The binder covers a patch of a DUF2591 domain-containing protein built mostly from strands and loops, where aromatic rings and a methionine lie among lysines and other polar side chains. Effects on binding are predictions, obtained by assessing interface structures that are themselves computed rather than measured.

The target sequence: MSMIESVEVRINDLSGRALDWAVAEADGLMPYPFKGEFLVLDGKTNAPLPKFSTDWAQGGPLRDNYDVGIEPGVPDGIPYAYVPGRDLDGSRGETALIALCRAIVSAKFGGFVKVPAVLVGGVV

The starting minibinder, 65 residues long: SRKAKVLKKVKKKARKRAKGSPKPNAGRILKFFEDAADTLLELVPEEDADVAQEALEFMIDEHFS

Computed backbone of the complex, before any changes:
């Protein structure tokens, strides 16, 4: 029996490791729980779940992979990102990287995504 | 071996879930999962077979829910 439950979350409420999980799913990686950690399978190897939304070295390549447009939101706005061909909405975030990650997730799954509940309630 | 038993069990569960799935791509999802199960069980030591089973069953539930 699975000891981990998932919940459906609005894209605009995703942050931290829940957002990183959602990006992994959108990017075609297979995220999974293992020994109290979260990992991804990528072909024949595994690795820790990348910090897509908080580390530009890990999340930055997604901009080019998905051709994401990024607006910094200065001086009066909030950072905003969009995937071309998605005409209208884009996504906002506290940082440009968060907005970028949300835009990719939204482009793949629409307004909601399921993530492990423990990642939504956690401060880490 | 424990890993061999786990692999057989999780593939059987995945095939049953895929057969009952309304998704048009259920066959592609099943293939993806079976490859992941083979890979994960190859990567972990025998002593982690039960933990790997929990992870694989989680993945089944997520992909065929």
């Amino acid at each position: 029996m699975s000891m981990i439950e998932s919940v459906e979350v609005r894209i605009n409420d995703l942050s931290g490791r829940a957002l990183d999980w959602a990006v992994a799913e959108a990017d075609g990686l297979m995220p999974y729980p293992f020994k109290g950690e979260f990992l991804v399978l990528d072909g024949k190897t595994n690795a820790p779940l990348p910090k897509f939304s908080t580390d530009w070295a890990q999340g930055g390549p997604l901009r080019d992979n998905y051709d994401v447009g990024i607006e910094p939101g200065v001086p009066d706005g909030i950072p905003y990102a969009y995937v071309p061909g998605r005409d209208l909405d884009g996504s906002r975030g506290e940082t440009a990287l968060i907005a970028l990650c949300r835009a990719i997730v939204s482009a793949k799954f629409g307004g909601f995504v399921k993530v492990p509940a423990v990642l939504v309630g956690g401060v880490v | 071996s424990r890993k061999a038993k786990v692999l057989k069990k999780v593939k059987k569960k995945a095939r049953k879930r895929a057969k009952g799935s309304p998704k048009p791509n259920a066959g592609r999802i099943l293939k993806f999962f079976e490859d992941a199960a083979d890979t994960l069980l190859e990567l972990v030591p025998e002593e982690d077979a039960d933990v790997a089973q929990e992870a694989l069953e989680f993945m089944i539930d997520e992909h065929f829910s």

The binder meets this surface with its second and third helices. Helix 2 lies against the target's Met30, Tyr32 and the stretch from Lys44 to Asn46, while helix 3 extends from the target's Phe34 past Pro33 to Trp21 and Ser6. The loop joining the two helices sits by target residues Phe34 and Lys35. Each design makes one mutation in the parent sequence, meaning the best sequence so far, and is compared with it.

With glycine in place of Asn25, in a binder loop, computed binding stays about the same. Neither residue keeps up any contact with the target, so removing the side chain apparently costs the interface nothing. The parent sequence keeps Asn25.

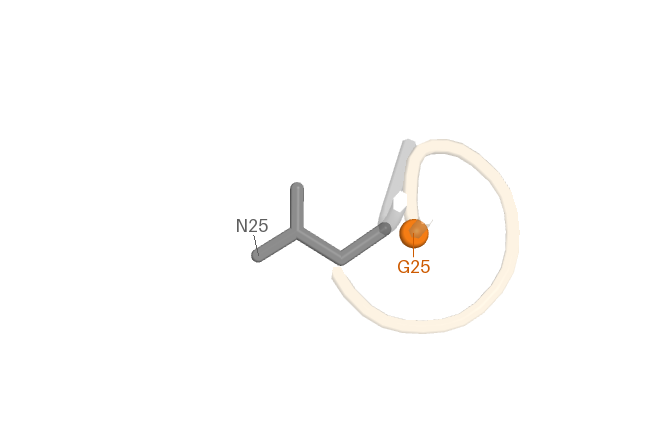
Glycine in place of Asn25, with the old side chain gray and the new residue orange; target residues, blue in these close-ups, are too distant to appear here. Each close-up shows one of several predicted models, with close polar atoms joined by dashes; the discussion ignores those that don't recur across predictions.

Tyrosine in place of Phe58, on helix 3, is predicted to diminish binding. The phenylalanine rests against the target's Ile4, Trp21 and Pro33. Tyrosine keeps those neighbors and adds a hydrogen bond to the target's Ser6, so the contacts alone don't explain the loss. Possibly this largely nonpolar site disfavors a bigger, more polar ring. Phe58 stays.

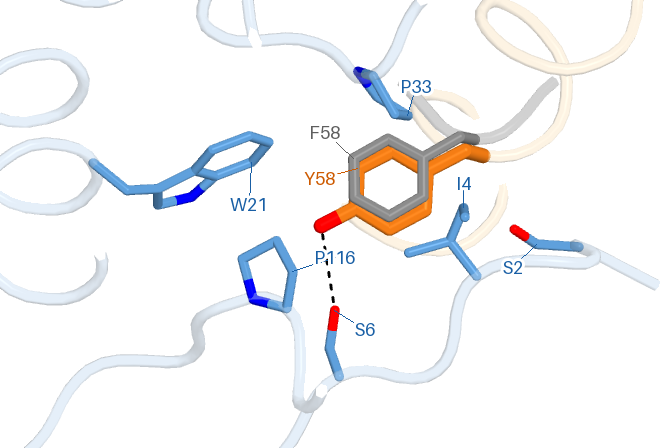
Tyrosine in place of Phe58, with target residues including Ile4, Ser6, Trp21 and Pro33.

A design with tyrosine in place of Asp48 is predicted to bind far more weakly. From the loop between the helices, the aspartate lies against the target's Lys35 and forms a salt bridge with it. Tyrosine is bulky and uncharged, and the binder carrying it cannot be placed reliably on the target. Losing the charge pair is a plausible cause, and the mutation is dropped.

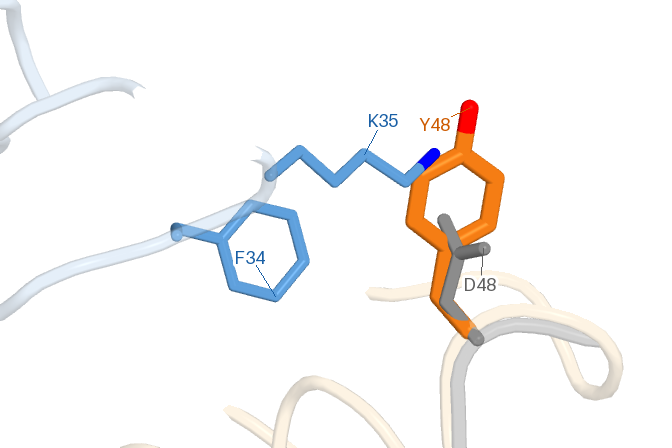
Tyrosine in place of Asp48, overlaid on the parent's pose beside the target's Phe34 and Lys35.

Lysine in place of Pro22 leaves predicted binding essentially unchanged. This trades a rigid loop residue for a flexible, charged one, but neither has a lasting partner on the target. The parent sequence remains as it is.

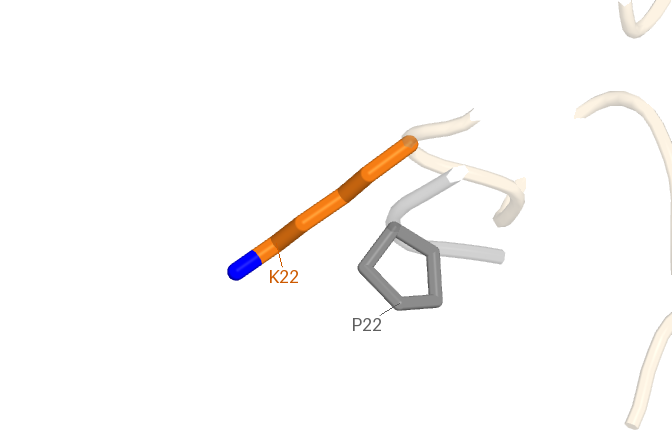
Lysine in place of Pro22, with no target residue near enough to show.

With isoleucine in place of Asp48, computed binding goes down sharply. As with tyrosine, the acid that pairs with the target's Lys35 is gone, and no trustworthy bound arrangement emerges. Two differently shaped side chains give the same result, which suggests that the missing negative charge is what matters. Asp48 is retained.

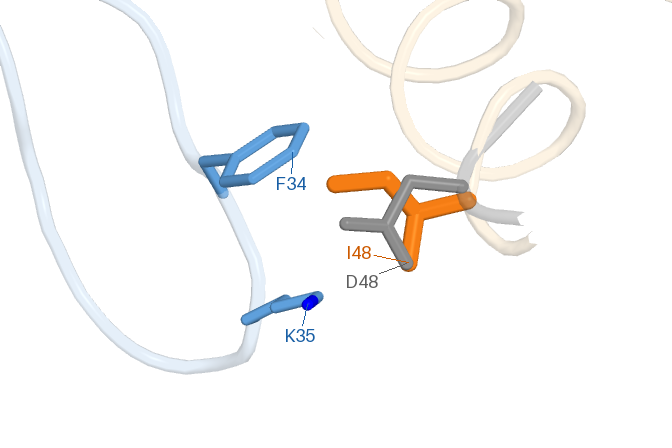
Isoleucine in place of Asp48, superimposed on the parent's pose near the target's Phe34 and Lys35.

Methionine in place of Ala55, on helix 3, is predicted to diminish binding greatly. The alanine only grazes the target's Tyr32, Pro33 and Phe34, and with methionine the binder's position becomes uncertain. Light contact need not mean spare room: the helix probably passes too close to the target to fit a long side chain. Alanine stays.

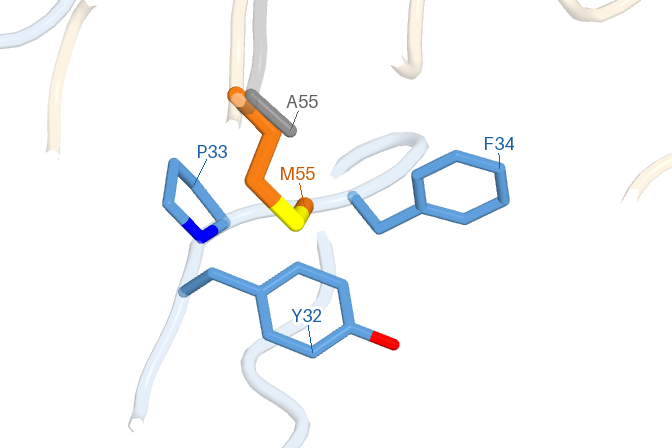
Methionine in place of Ala55, laid onto the parent's pose with the target's Tyr32, Pro33 and Phe34.

The design with tryptophan in place of Glu62, near the end of helix 3, is predicted to bind more tightly. The glutamate hydrogen-bonds to the target's Ser6 but sits close to another negative charge, the target's Glu25. Tryptophan settles against target residues Ser6, Trp21, Lys114, Val115 and Pro116, and donates a hydrogen bond to Glu25. Broader packing and relief from repulsion probably both help, even though the binder's His63 loses touch with the target's Met30. This design becomes the parent sequence.

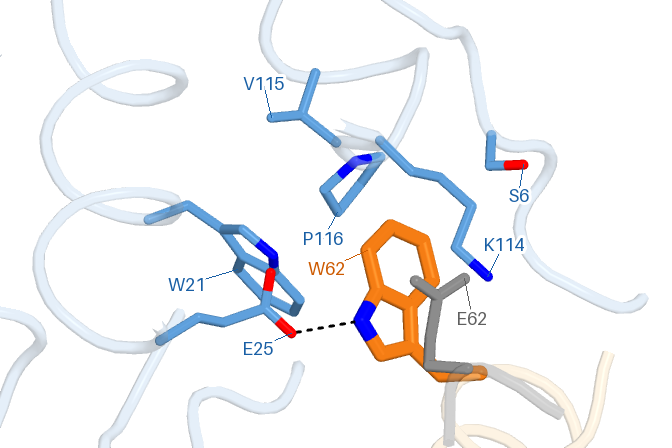
Tryptophan in place of Glu62, among the target's Ser6, Trp21, Glu25, Lys114, Val115 and Pro116.

With valine in place of Ala52, also on helix 3, computed binding goes down. Valine presses on the target's Phe34, which alanine only brushes, and the binder's Thr39 and Asp61 gain contacts with the target's Leu41 and Ile4, respectively. In the binder's loop, however, Val44 stops packing against the target's Phe34, and Asp48 against Lys35. The extra bulk may displace that loop. The mutation is not kept.

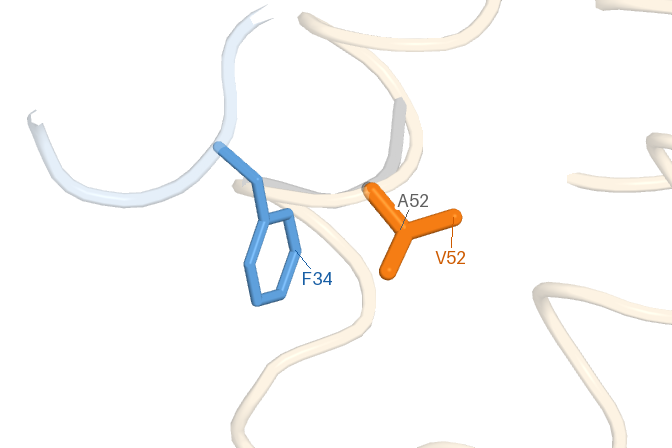
Valine in place of Ala52, next to the target's Phe34.

Glutamine in place of Leu43, on helix 2, gives a design predicted to bind more weakly. Leucine leans on the target's Asn46, whereas glutamine hydrogen-bonds to it. Elsewhere, the target's Met30 loses the binder's Ala36 and regains His63. An exposed hydrogen bond competes with water, so it may be a poor exchange for leucine's nonpolar contact. Leu43 remains.

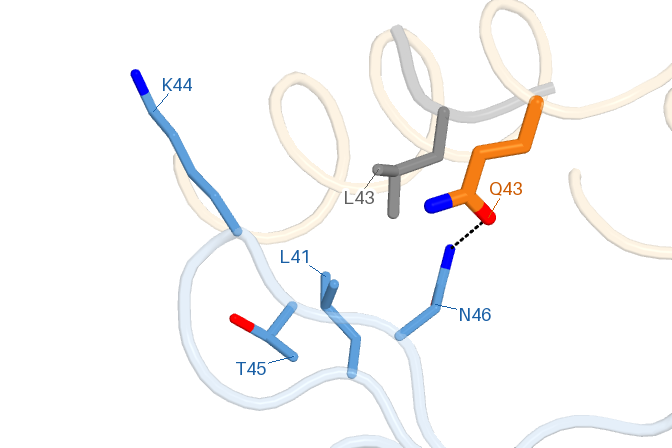
Glutamine in place of Leu43, with the target's Leu41, Lys44, Thr45 and Asn46.

Lysine in place of Val51, early in helix 3, makes little difference to computed binding. It preserves valine's contact with the target's Phe34 and also reaches Lys35. Any benefit from that added contact may be cancelled by bringing two positive charges together, and the parent sequence is unchanged.

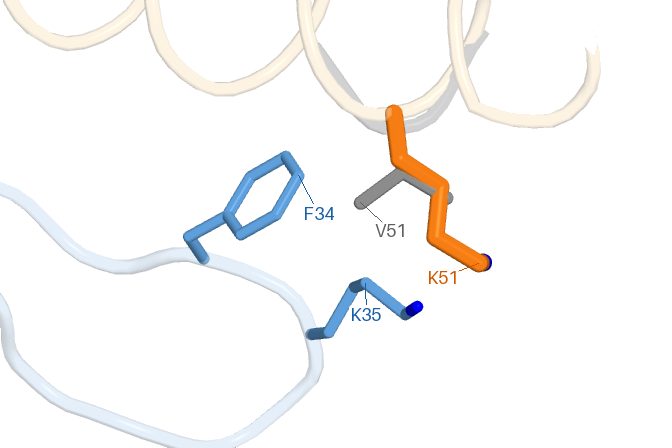
Lysine in place of Val51, beside the target's Phe34 and Lys35.

With valine in place of Leu40, on helix 2, predicted binding holds roughly level. Leucine touches the target's Tyr32, while the shorter valine touches the target's Leu41. One hydrophobic contact seems to stand in for the other. The mutation is not carried forward.

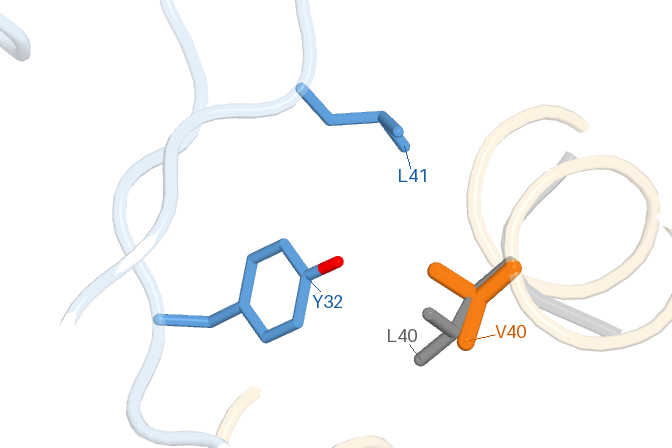
Valine in place of Leu40, near the target's Tyr32 and Leu41.

Lysine in place of Leu43 is predicted to diminish binding. Leucine's contact with the target's Asn46 dwindles to a glancing one. The binder's Leu40 picks up the target's Phe34, and the target's Met30 again exchanges Ala36 for His63. Together with the glutamine result, this suggests that position 43 prefers a nonpolar side chain despite its polar neighbors. The leucine is kept.

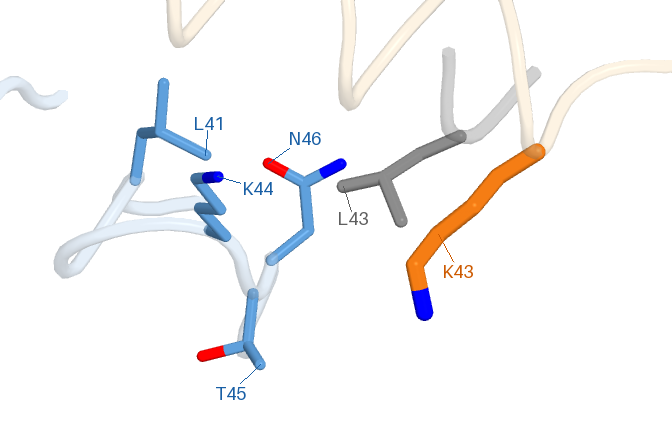
Lysine in place of Leu43, shown with the target's Leu41, Lys44, Thr45 and Asn46.

With isoleucine in place of Met59, on helix 3, computed binding goes down. Methionine spans the target's Met30 and Tyr32, but isoleucine reaches only Tyr32. The binder also loses Ala36's contact with Met30 and the hydrogen bond from Ser65 to the target's Lys114. A shorter, branched side chain may alter how both helices sit. Met59 stays.

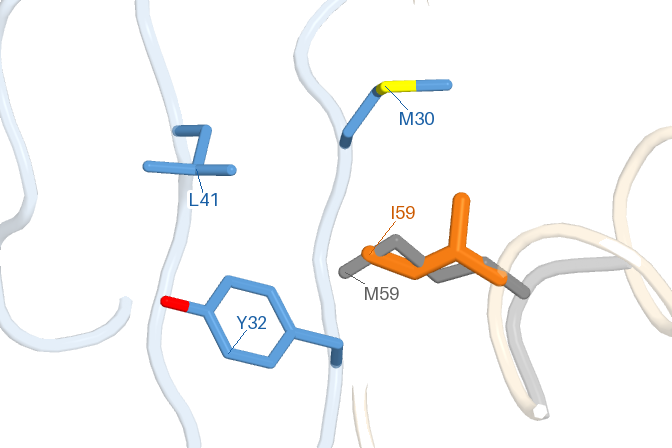
Isoleucine in place of Met59, with the target's Met30, Tyr32 and Leu41.

Aspartate in place of Val51 is predicted to boost binding. Where valine touches only the target's Phe34, aspartate touches both Phe34 and Lys35. Lysine at this position reaches the same pair with no predicted gain, so charge is the likely difference: an acid complements Lys35, even though no salt bridge from it is modelled. Asp51 joins Trp62 in the parent sequence.

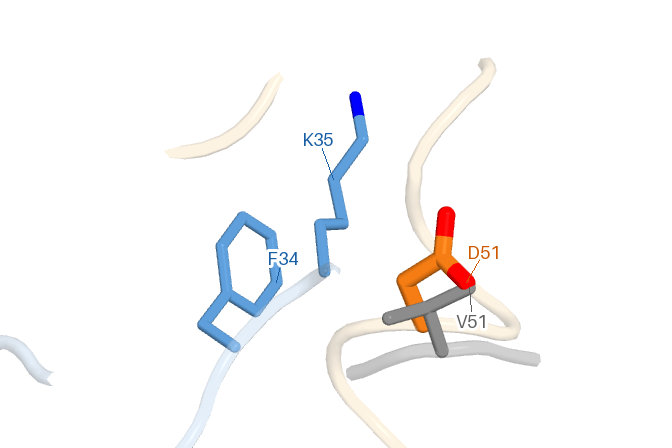
Aspartate in place of Val51, beside the target's Phe34 and Lys35.

With arginine in place of Phe32, on helix 2, computed binding goes up. Both side chains lie against the target's Met30, but arginine also hydrogen-bonds to the backbone of the target's Gly28. Its long stem appears to take over the ring's packing while its tip supplies a polar anchor. Met30 also gains the binder's His63 as a neighbor and loses Met59. Arg32 is carried forward.

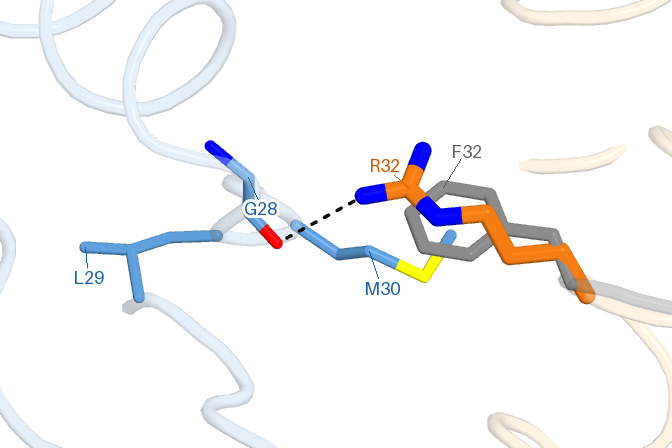
Arginine in place of Phe32, alongside the target's Gly28, Leu29 and Met30.

Glutamine in place of Leu43, now in the parent sequence containing Arg32 and Asp51, is predicted to diminish binding severely. Here leucine rests on the target's Thr45 and Asn46. Glutamine trades that for a hydrogen bond to the backbone of the target's Lys44, and the binder's Asp48 loses a contact with the target's Phe34. Again a hydrogen bond seems not to repay lost packing, though the size of the drop is hard to explain from contacts alone. The mutation is set aside.

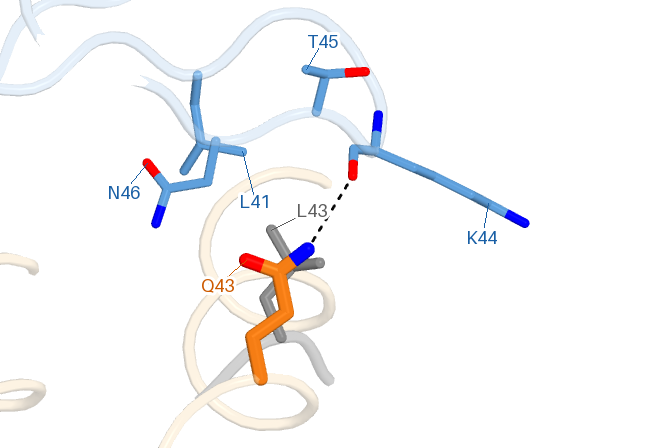
Glutamine in place of Leu43, with target residues Leu41, Lys44, Thr45 and Asn46 around it.

A design carrying tryptophan in place of Phe58 is predicted to bind more weakly. The larger ring keeps phenylalanine's current contacts with the target's Trp21, Tyr32 and Pro33 and adds Ile4. Farther along the interface, however, the binder's Asp48 no longer packs against the target's Phe34 or Lys35. As with tyrosine, the ring may be too large for the site, in this case shifting the binder enough to disturb its loop. Phenylalanine is retained.

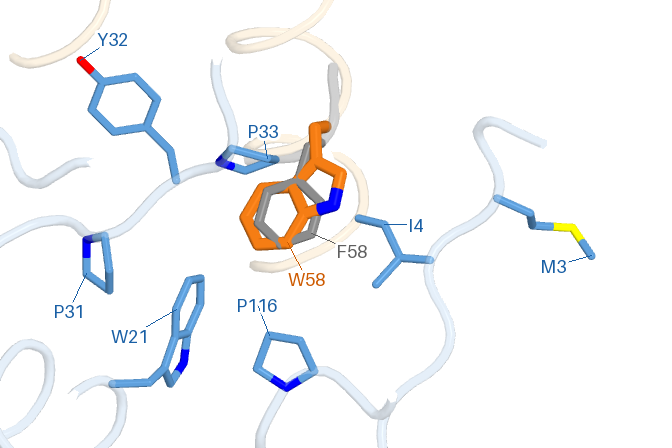
Tryptophan in place of Phe58, with target residues including Ile4, Trp21, Tyr32 and Pro33.

With threonine in place of Asp51, computed binding goes down. Threonine still touches the target's Phe34 but gives up aspartate's contact with Lys35, and the binder's Asp48 also stops packing against that lysine. Threonine is neutral and shaped much like valine, which supports the inference that negative charge is useful here. Asp51 stays.

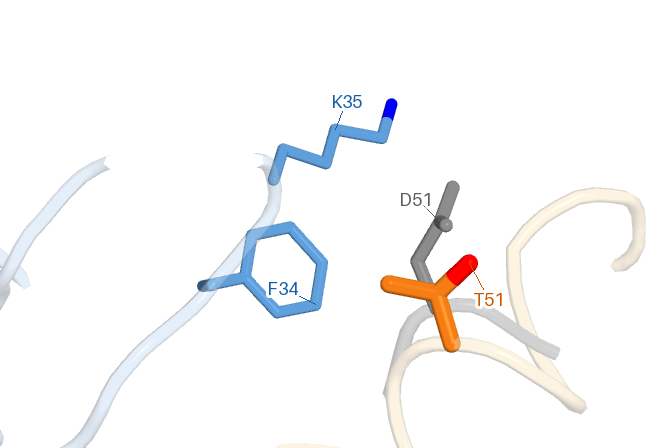
Threonine in place of Asp51, next to the target's Phe34 and Lys35.

The best design of the series has arginine in place of Phe32, aspartate in place of Val51 and tryptophan in place of Glu62. It is predicted to bind far more tightly than the starting sequence, and its interface is modelled with confidence.

Its sequence: SRKAKVLKKVKKKARKRAKGSPKPNAGRILKRFEDAADTLLELVPEEDADDAQEALEFMIDWHFS

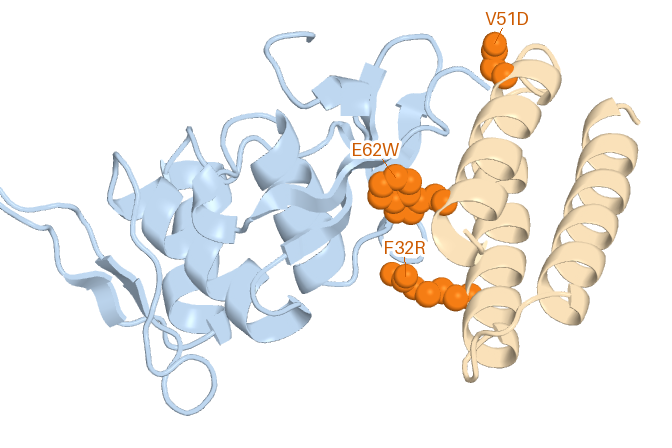
The whole final complex, with the target pale blue, the binder pale orange and the side chains of Arg32, Asp51 and Trp62 as orange spheres.

For this target, the predictions favor a closely fitted nonpolar center with matched polar groups around it. On helix 3, that means a small Ala55, Phe58 and a flexible Met59 over the target's Tyr32 and its neighbors, plus tryptophan at position 62 to cover the target's Trp21 and Lys114 to Pro116 while hydrogen-bonding to Glu25. They favor acids at binder positions 48 and 51, beside the target's Phe34 and Lys35. On helix 2, they favor leucine at position 43 against the target's Thr45 and Asn46, and arginine at position 32 to reach both Met30 and the Gly28 backbone.

The predictions argue against removing the binder's charge at position 48, adding bulk at 52, 55 or 58, putting isoleucine at 59, or making 43 polar. The mutations tried at positions 22, 25 and 40 matter little. Several designs gain a contact or a hydrogen bond and still lose computed binding, so any new interaction has to be weighed against what it replaces and what it disturbs elsewhere.